The target is the putative sterol carrier protein; the sequence shown may be one domain of it.

Target sequence: MYEPFSEAWAKAYCEALNANEAYRQAAATWEGAIVLAVEADPALGLEEKRGIYLDLHHGQCRGARQASPEDFEQAPYVITADARTWKELTEGVMDPVSALMRGKLKLEKGDMAALAGYMMAALELTNTARQVPTLYPEGL

Starting binder sequence: QLSESVKEEIKFFKTAKKYFEEYEKKIEKFKENGGSREDDPVYFKIYERFKKHMKKYERQLKEDIREDRERQRRRQ

Predicted complex (target, then binder):
Amino acid sequence: MYEPFSEAWAKAYCEALNANEAYRQAAATWEGAIVLAVEADPALGLEEKRGIYLDLHHGQCRGARQASPEDFEQAPYVITADARTWKELTEGVMDPVSALMRGKLKLEKGDMAALAGYMMAALELTNTARQVPTLYPEGL
Amino acid sequence: QLSESVKEEIKFFKTAKKYFEEYEKKIEKFKENGGSREDDPVYFKIYERFKKHMKKYERQLKEDIREDRERQRRRQ
């Protein structure tokens, strides 16, 4: 079991993406690192936004880490949601495209039109996250 | 009149639908050239999943438009 949005979780997720042929095909032309971030939630003990940095390129994850402040600033894409939304996405209850359409996932940095062209990659991205054994905080 | 959030939702859906229709054309061309599910099962898996989700997103959009119109009427 991995703590969500931890360094270890990010690396396990990256490995799982590289093993997913459907992701590789759907994201074959994608260029751009993505920070996935959970909003601060003091009630959950999360005083600040926390993220992971995924070096996504041509259907491969070339590396992953817990996102530094510099990663938030320099990544071409930053996608943020609250903790409940991330849990629902990774459990398969909510899909990432529905979440984007309804504002549950927020594109804080990047090109929304580009994301619309890679919806199948987004679906496989969250489908792959479901494969990573994850321990969610109490109260979710 | 529709809210700005629903207008953005419509715009996003139209773009996604355009990419889906392009994917359908690629599947048709693959089949016309003798391709089958057995030749590239992942390719067909992606298509079937995309197709299923596009139906879901269309239903979701219609519901959101209906609810938005109801909210706008109540404000008038």
């Amino acid at each position: 079991m991995y703590e969500p949005f931890s360094e270890a979780w990010a690396k396990a997720y990256c490995e799982a993406l590289n093993a997913n042929e459907a992701y590789r095909q759907a994201a074959a032309t994608w260029e751009g690192a993505i920070v996935l971030a959970v909003e601060a939630d003091p009630a959950l003990g999360l005083e600040e936004k926390r993220g992971i940095y995924l070096d996504l390129h041509h259907g491969q994850c070339r590396g992953a880490r817990q996102a530094s402040p510099e990663d938030f600033e320099q990544a071409p894409y930053v996608i943020t949601a609250d903790a409940r939304t991330w849990k629902e996405l990774t459990e398969g209850v909510m899909d990432p495209v529905s979440a984007l359409m309804r504002g549950k996932l927020k594109l804080e940095k990047g090109d929304m039109a580009a994301l619309a062209g890679y919806m199948m990659a987004a679906l496989e991205l969250t489908n792959t996250a479901r494969q990573v054994p994850t321990l969610y905080p109490e109260g979710l | 009149q529709l809210s700005e959030s629903v207008k953005e939702e419509i715009k996003f859906f139209k773009t996604a639908k355009k990419y889906f229709e392009e994917y359908e054309k690629k599947i048709e061309k693959f089949k016309e050239n003798g391709g089958s599910r057995e030749d590239d099962p992942v390719y067909f898996k992606i298509y079937e999943r995309f197709k299923k989700h596009m139906k879901k997103y269309e239903r979701q959009l219609k519901e959101d438009i209906r609810e938005d119109r109801e909210r706008q009427r109540r404000r008038q």

Every structure and every binding outcome described here comes from a structure prediction model, not from a measurement.

The first edit is Y57L, in helix 2 of the binder. If Y57L is introduced into the binder, predicted binding to the target will weaken. Y57 makes an H-bond to the target's D95 and packs against D95, V97, M101 and M119. L57 keeps V97, M101 and M119 and adds S98, but it no longer touches D95. Binder residue F12 gains L100, while Q60 loses its packing on S98. The likely cost is the polar partnership with D95, which a leucine side chain cannot offer. The working design keeps Y57.

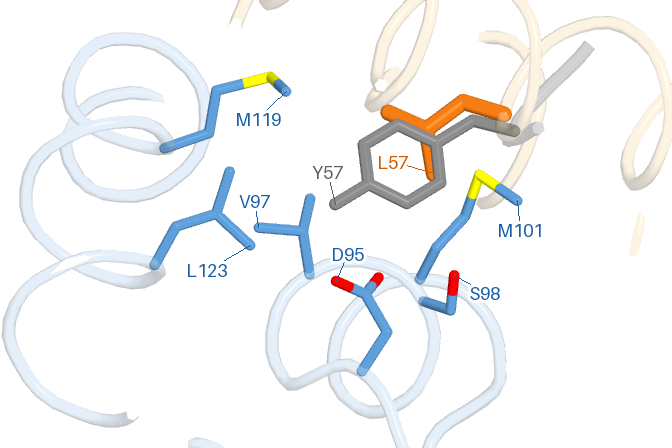
Close-up of Y57L, with the old side chain in gray, the new one in orange and target residues including D95, V97, S98 and M101 in blue. In every panel, a dashed line is a polar contact in that particular model; the text goes by what most predictions agree on, which may be fewer bonds.

Next comes V42N, near the start of helix 2. If V42N is made, predicted binding is likely to be comparable. V42 packs on the target's E21, A22 and Q25, a patch that mixes two polar residues with a small alanine. N42 has only marginal contact with E21 and Q25. Asparagine gives up hydrophobic packing but is at home among polar neighbors, which may be why the model sees little difference. The mutant is not carried forward, and V42 stays.

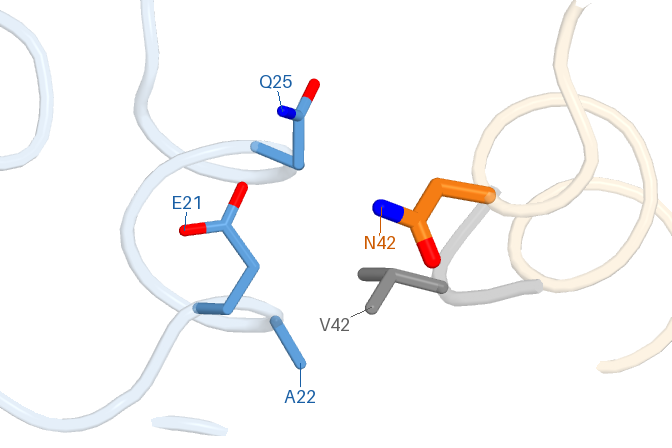
Close-up of V42N beside the target's E21, A22 and Q25.

The third edit, V6A, lies in helix 1. Benchmarked against the working design, the V6A mutant ranks higher for predicted binding. Neither V6 nor A6 has a steady contact with the target, so the residue itself doesn't explain the gain. The differences appear elsewhere: F12 now reaches the target's L100, and D64 packs on R102. Whether the smaller side chain causes those shifts is unclear. A6 is carried into the working design.

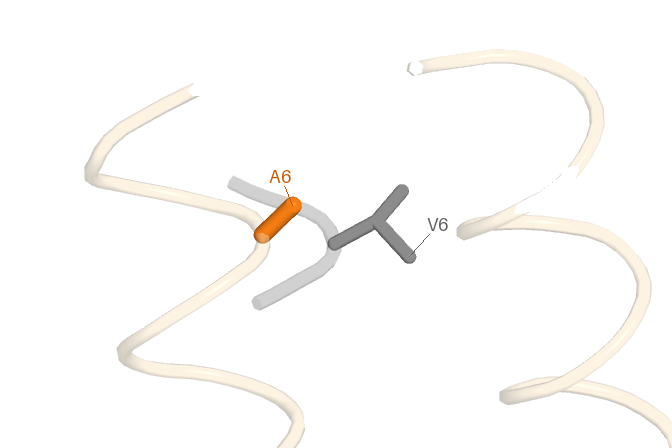
Close-up of V6A, where no target residue is close enough to be drawn.

I46V and Q60K, both in helix 2, are made together. If the pair is introduced into the binder, predicted binding will weaken by a large margin. I46 packs on the target's A22, A26 and M120, and Q60 both H-bonds to S98 and packs on S98 and R102. The model doesn't settle on a placement for the mutant, so the new contacts can't be read. One plausible problem is K60, which brings a positive charge toward the target's positive R102. The two edits are not separated, and the working design keeps I46 and Q60.

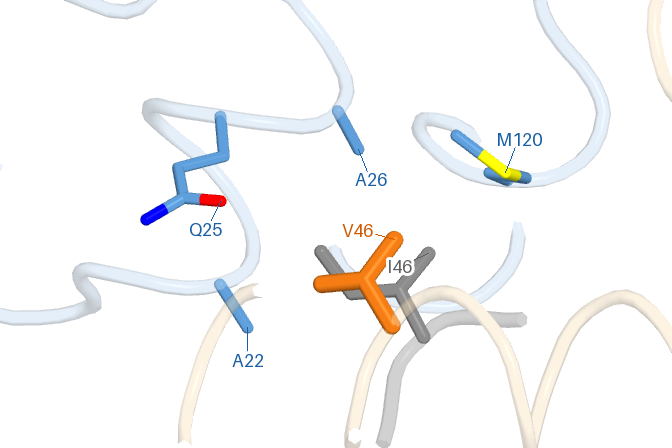
Close-up of I46V beside the target's A22, Q25, A26 and M120.

Y57L now returns, this time in the design that carries A6. If Y57L is made here, predicted binding is likely to be much poorer. Y57 H-bonds to the target's D95 and packs on D95, V97 and M101; L57 is left with V97 and S98. Y19 gains a contact with A116. As before, the missing D95 interaction is the simplest explanation, and here the contact with M101 goes too. Y57 stays.

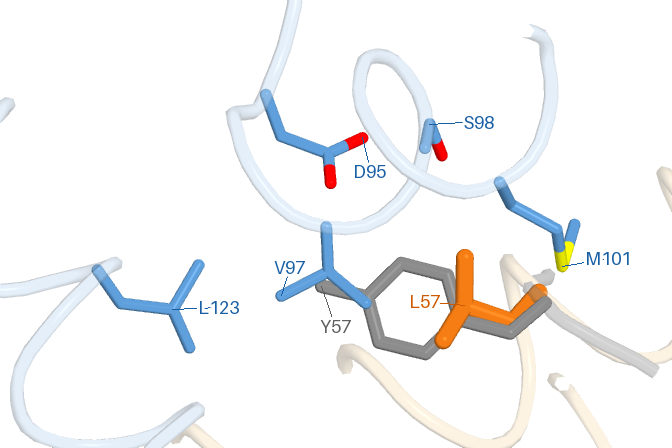
Close-up of Y57L in the design carrying A6, with target residues including D95, V97, S98 and M101.

The next mutant combines four edits: E9M and F12L in helix 1 with F50M and H53F in helix 2. Benchmarked against the working design, it ranks far lower for predicted binding. In the working design E9 packs on the target's M101, while F12 sits among L100, M101, M112, A116 and M119. F50 covers M119, M120 and L123, and H53 packs on L123. The mutant has no reliable placement. Two aromatic side chains are lost from a methionine-rich surface, which may matter, but nothing here separates the four edits. All four original residues remain.

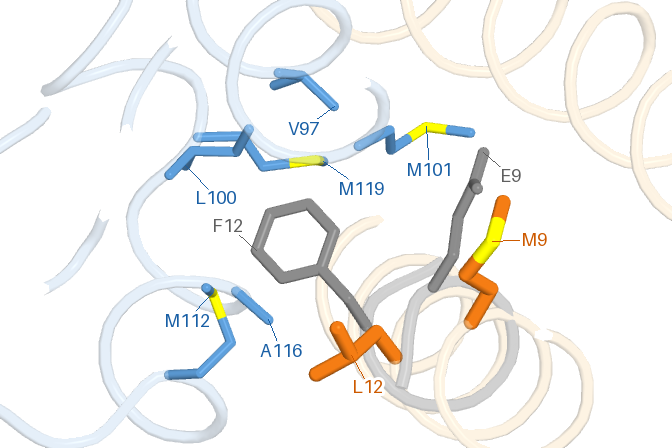
Close-up of F12L and E9M beside target residues including L100, M101, M112, A116 and M119.

F12I in helix 1 and I46S in helix 2 are tried as a pair. If both are introduced into the binder, predicted binding will weaken substantially. F12 has the same broad hydrophobic contacts on the target as before, and I46 again packs on A22, A26 and M120. The model can't place the mutant dependably. Serine is small and polar, so it is a poor substitute for isoleucine against A22, A26 and M120, and I12 lacks the aromatic ring of F12. Either change could be responsible. F12 and I46 are retained.

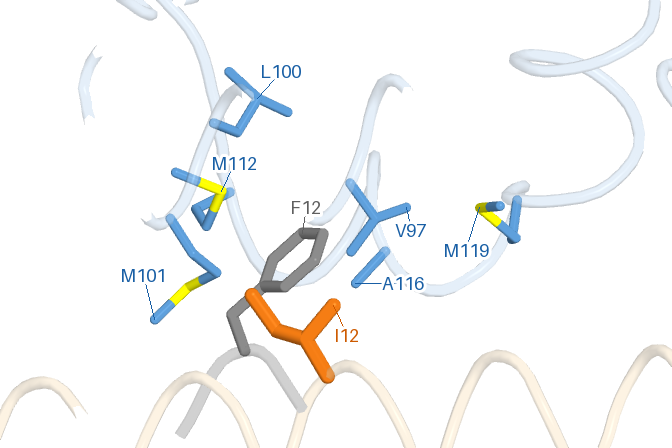
Close-up of F12I beside target residues including L100, M101, M112, A116 and M119.

R49N joins Y57L in the next mutant, with both edits in helix 2. If they are made together, predicted binding is likely to be much poorer. R49 forms a salt bridge with the target's E124 and packs on L123; N49 is neutral and only grazes M120. L57 packs on V97, M101 and M119 but loses the H-bond to D95. M54 gains M119 and Q60 gains M101, while F12 loses M119. Losing both polar links fits the result, although Y57L alone already fares far worse in this same design, so the share due to R49N is unknown. R49 and Y57 stay.

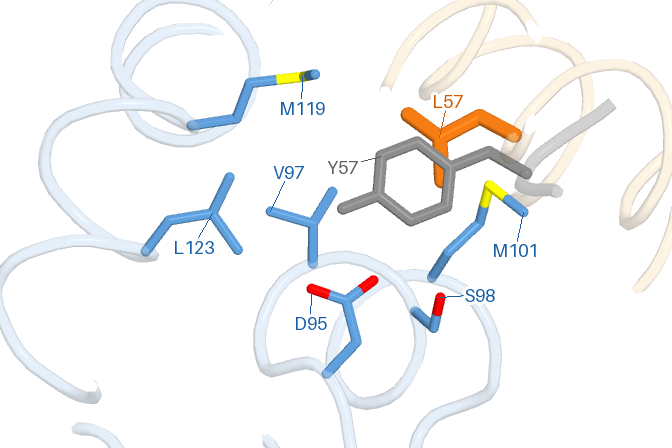
Close-up of Y57L in the mutant that also carries R49N, with target residues including D95, V97, M101 and M119.

Q60L changes a single residue toward the end of helix 2. Benchmarked against the working design, the Q60L mutant ranks far lower for predicted binding. Q60 H-bonds to the target's S98 and packs on S98 and R102. The pose of the L60 mutant is too uncertain to give contacts. Leucine can't replace the H-bond to S98, which is a reasonable suspect in this setting. Q60 is kept.

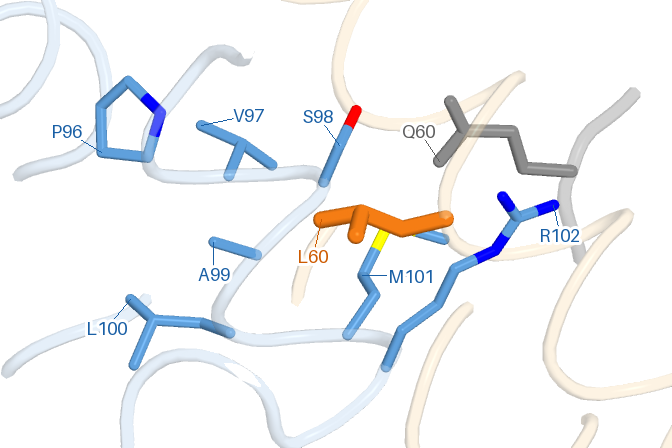
Close-up of Q60L, with the mutant laid onto the earlier design's pose, near target residues including S98, M101 and R102.

Four edits come together next: E9F in helix 1, D40E in the loop between the helices, and I46R and Y57Q in helix 2. If this set is introduced into the binder, predicted binding will weaken greatly. E9 packs on the target's M101, D40 is only marginally in contact with Q25, I46 packs on A22, A26 and M120, and Y57 engages D95, V97 and M101. No trustworthy pose emerges for the mutant. I46R puts a charge where the binder has a hydrophobic contact, a likely liability, but the edits can't be ranked against one another. None is adopted.

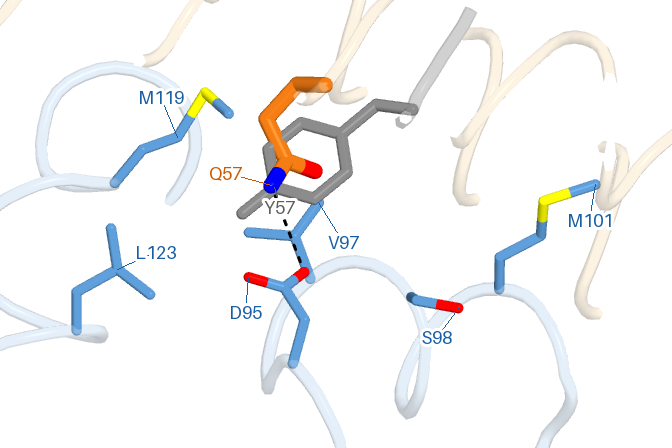
Close-up of Y57Q beside target residues including D95, V97, S98 and M101.

H53I is tried alone in helix 2. If H53I is made, predicted binding is likely to be much poorer. H53 packs on the target's L123. Isoleucine is hydrophobic and might be expected to suit that leucine, yet the model finds no dependable placement for the mutant. The contacts don't explain the result. H53 remains.

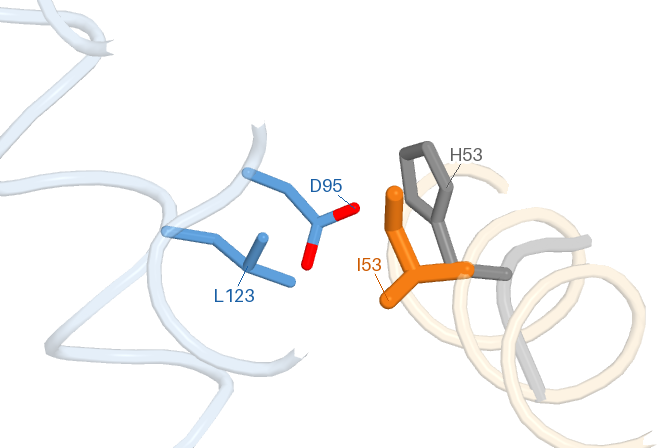
Close-up of H53I beside the target's D95 and L123.

A16Q, in helix 1, is also tried alone. Benchmarked against the working design, the A16Q mutant ranks far lower for predicted binding. A16 is small and makes only slight contact with the target's A116 and M119. Glutamine is longer and polar, and these surroundings may not accommodate it, but without a confident pose that remains a guess. A16 stays in place.

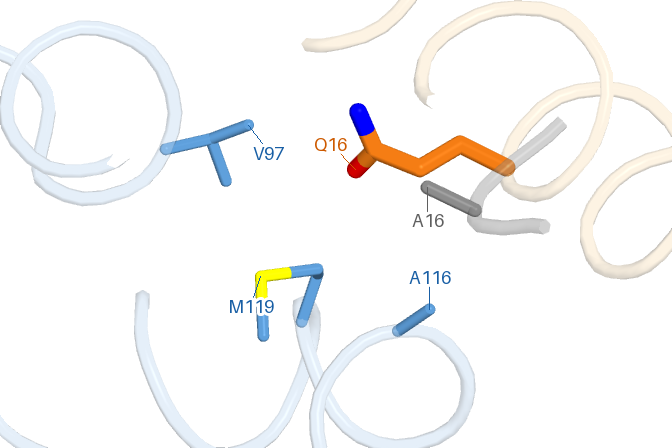
Close-up of A16Q beside the target's V97, A116 and M119.

K45Y and R49Q, both in helix 2, are introduced together. If they are introduced into the binder, predicted binding to the target will improve. K45 has no steady contact with the target, whereas Y45 packs on A22 and H-bonds to E124. R49 gives up its salt bridge with E124 and its packing on L123, and Q49 packs on M120 instead. M54 gains M119, while F12 loses L100. The tyrosine may make up for the lost salt bridge by supplying both an aromatic surface and a new polar link to E124. No mutant isolates either edit, so the credit is shared. Y45 and Q49 join the working design.

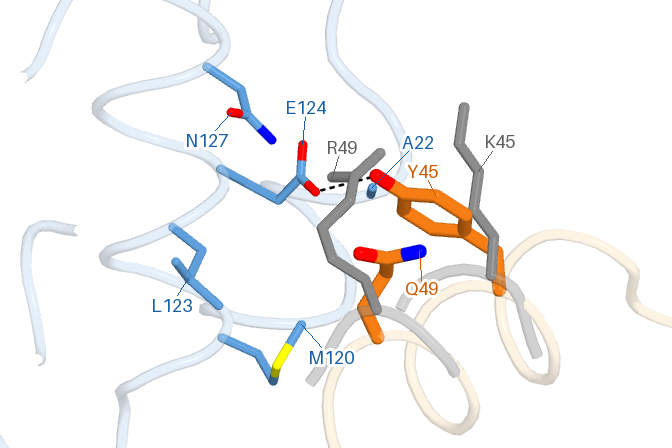
Close-up of R49Q and K45Y beside target residues including A22, M120, L123 and E124.

The next mutant carries E9Q and A16Q in helix 1 with H53I and Q60L in helix 2. If all four are made, predicted binding is likely to be better. Q9 keeps the contact with the target's M101. Q16 still packs on M119 and adds an H-bond to the backbone of A116. I53 exchanges L123 for D95, V97 and M120. L60 loses its H-bonds to S98 but still packs on R102. Around them, Y45 packs on E124, I46 regains A22 and L61 reaches M101, while F12 loses V97, M101 and M112. A16Q, H53I and Q60L each fare far worse alone in the earlier design with K45 and R49, so the gain belongs to the combination, perhaps helped by the altered surroundings. All four edits are carried forward.

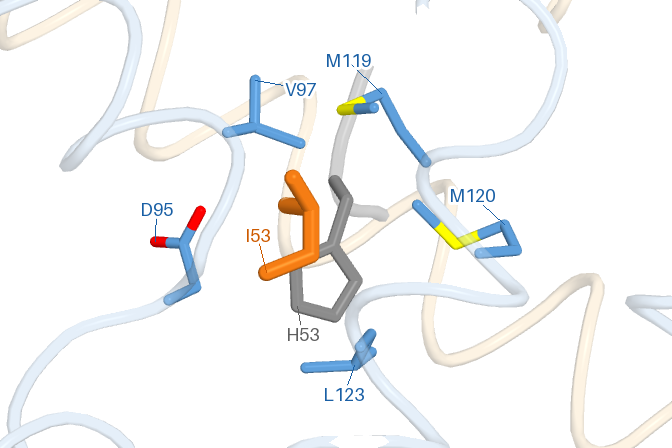
Close-up of H53I in the four-edit mutant, with target residues including D95, V97, M120 and L123.

Y19N and E24K, both in helix 1, follow. Benchmarked against the working design, this mutant ranks lower for predicted binding. Y19 packs on the target's A116 and G117. N19 replaces that packing with an H-bond to the backbone of A116. Position 24 has no steady target contact before or after. Losing the aromatic surface is the likelier cost, though the edits are not tested apart. Y19 and E24 stay.

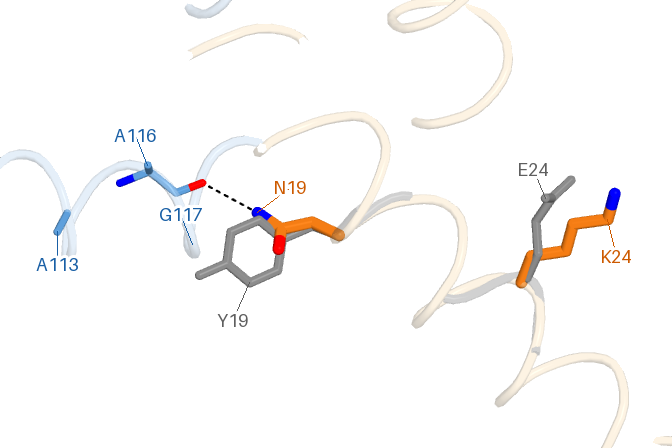
Close-up of Y19N and E24K beside the target's A113, A116 and G117.

Now D40E in the loop is combined with Q49W, K56E and L60F in helix 2. If the four are introduced into the binder, predicted binding will weaken severely. D40 H-bonds to the target's Q25, Q49 makes slight contact with M120 and L123, K56 forms a salt bridge with D95, and L60 packs on R102. The mutant's own contacts can't be read with confidence. K56E is the clearest suspect, since it sets a negative charge toward the negative D95, but the other three edits can't be cleared. The working design is unchanged.

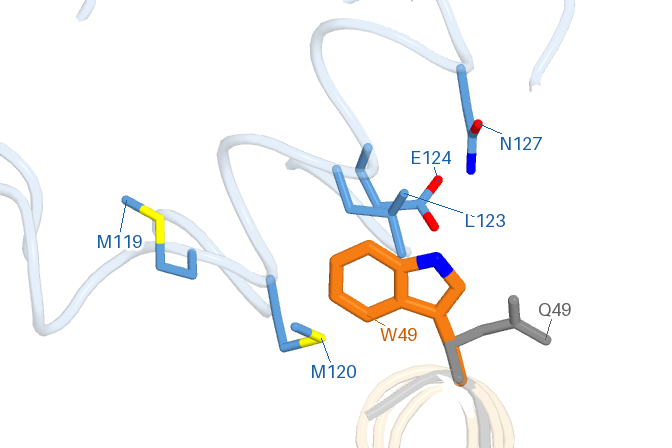
Close-up of Q49W, with the mutant laid onto the earlier design's pose, near target residues including M119, M120, L123 and E124.

Y57L is made once more, now with Y45, Q49, Q9, Q16, I53 and L60 in place. If Y57L is made in this design, predicted binding is likely to be much better. Here Y57 packs on the target's V97 and M101 but has no H-bond to D95, so leucine has no such bond to lose. L57 packs on V97, S98 and M101. F12 regains V97 and M101 but gives up A116 and M119, E63 forms a salt bridge with R102, and I46 loses A22. The changed surroundings probably explain why the same edit now has the opposite effect. L57 is carried forward.

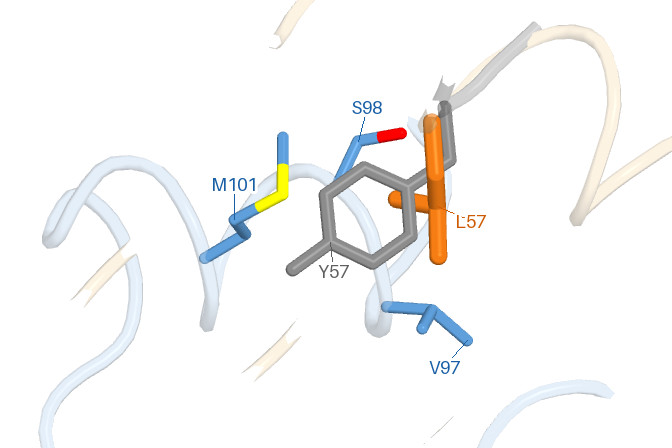
Close-up of Y57L in the design carrying Y45 and I53, beside the target's V97, S98 and M101.

This last mutant is the best design overall, predicted to bind far better than the start, and the model places its interface with confidence. It differs from the start by V6A, E9Q, A16Q, K45Y, R49Q, H53I, Y57L and Q60L.

Final binder sequence: QLSESAKEQIKFFKTQKKYFEEYEKKIEKFKENGGSREDDPVYFYIYEQFKKIMKKLERLLKEDIREDRERQRRRQ

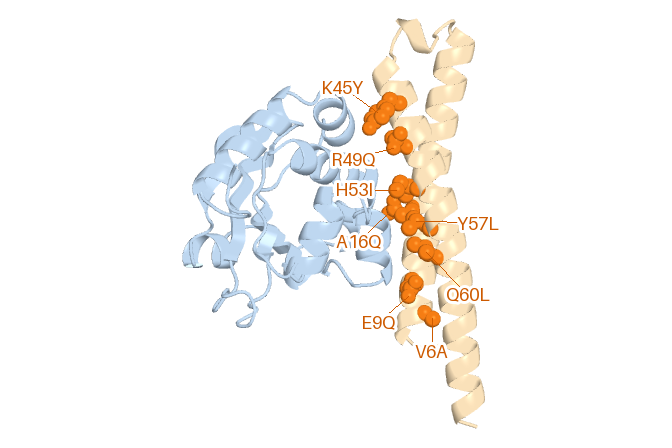
The whole final complex, with the target in pale blue, the binder in pale orange and the side chains that differ from the start as orange spheres.

The predictions favor a binder that covers the target's hydrophobic helix surface and places charges at its edges. F12, I46 and F50 carry much of the hydrophobic contact, around V97, L100, M101, A26 and M120. They are best left large and hydrophobic, though every replacement tried there came with other edits. Y19 seems to want an aromatic side chain against A116 and G117, with the same reservation. Y45 is favored for pairing an aromatic ring with an H-bond to E124. At the edges, K56 suits the negative D95, while E63 and D64 suit the positive R102; reversing a charge, as in K56E, is best avoided. Position 42 is tolerant, at least of asparagine. Positions 16, 53, 57 and 60 depend on context: glutamine, isoleucine, leucine and leucine are favored there in the final design, yet each fares worse when introduced alone into an earlier one. An edit that fails at these positions is therefore worth trying again once its neighbors change.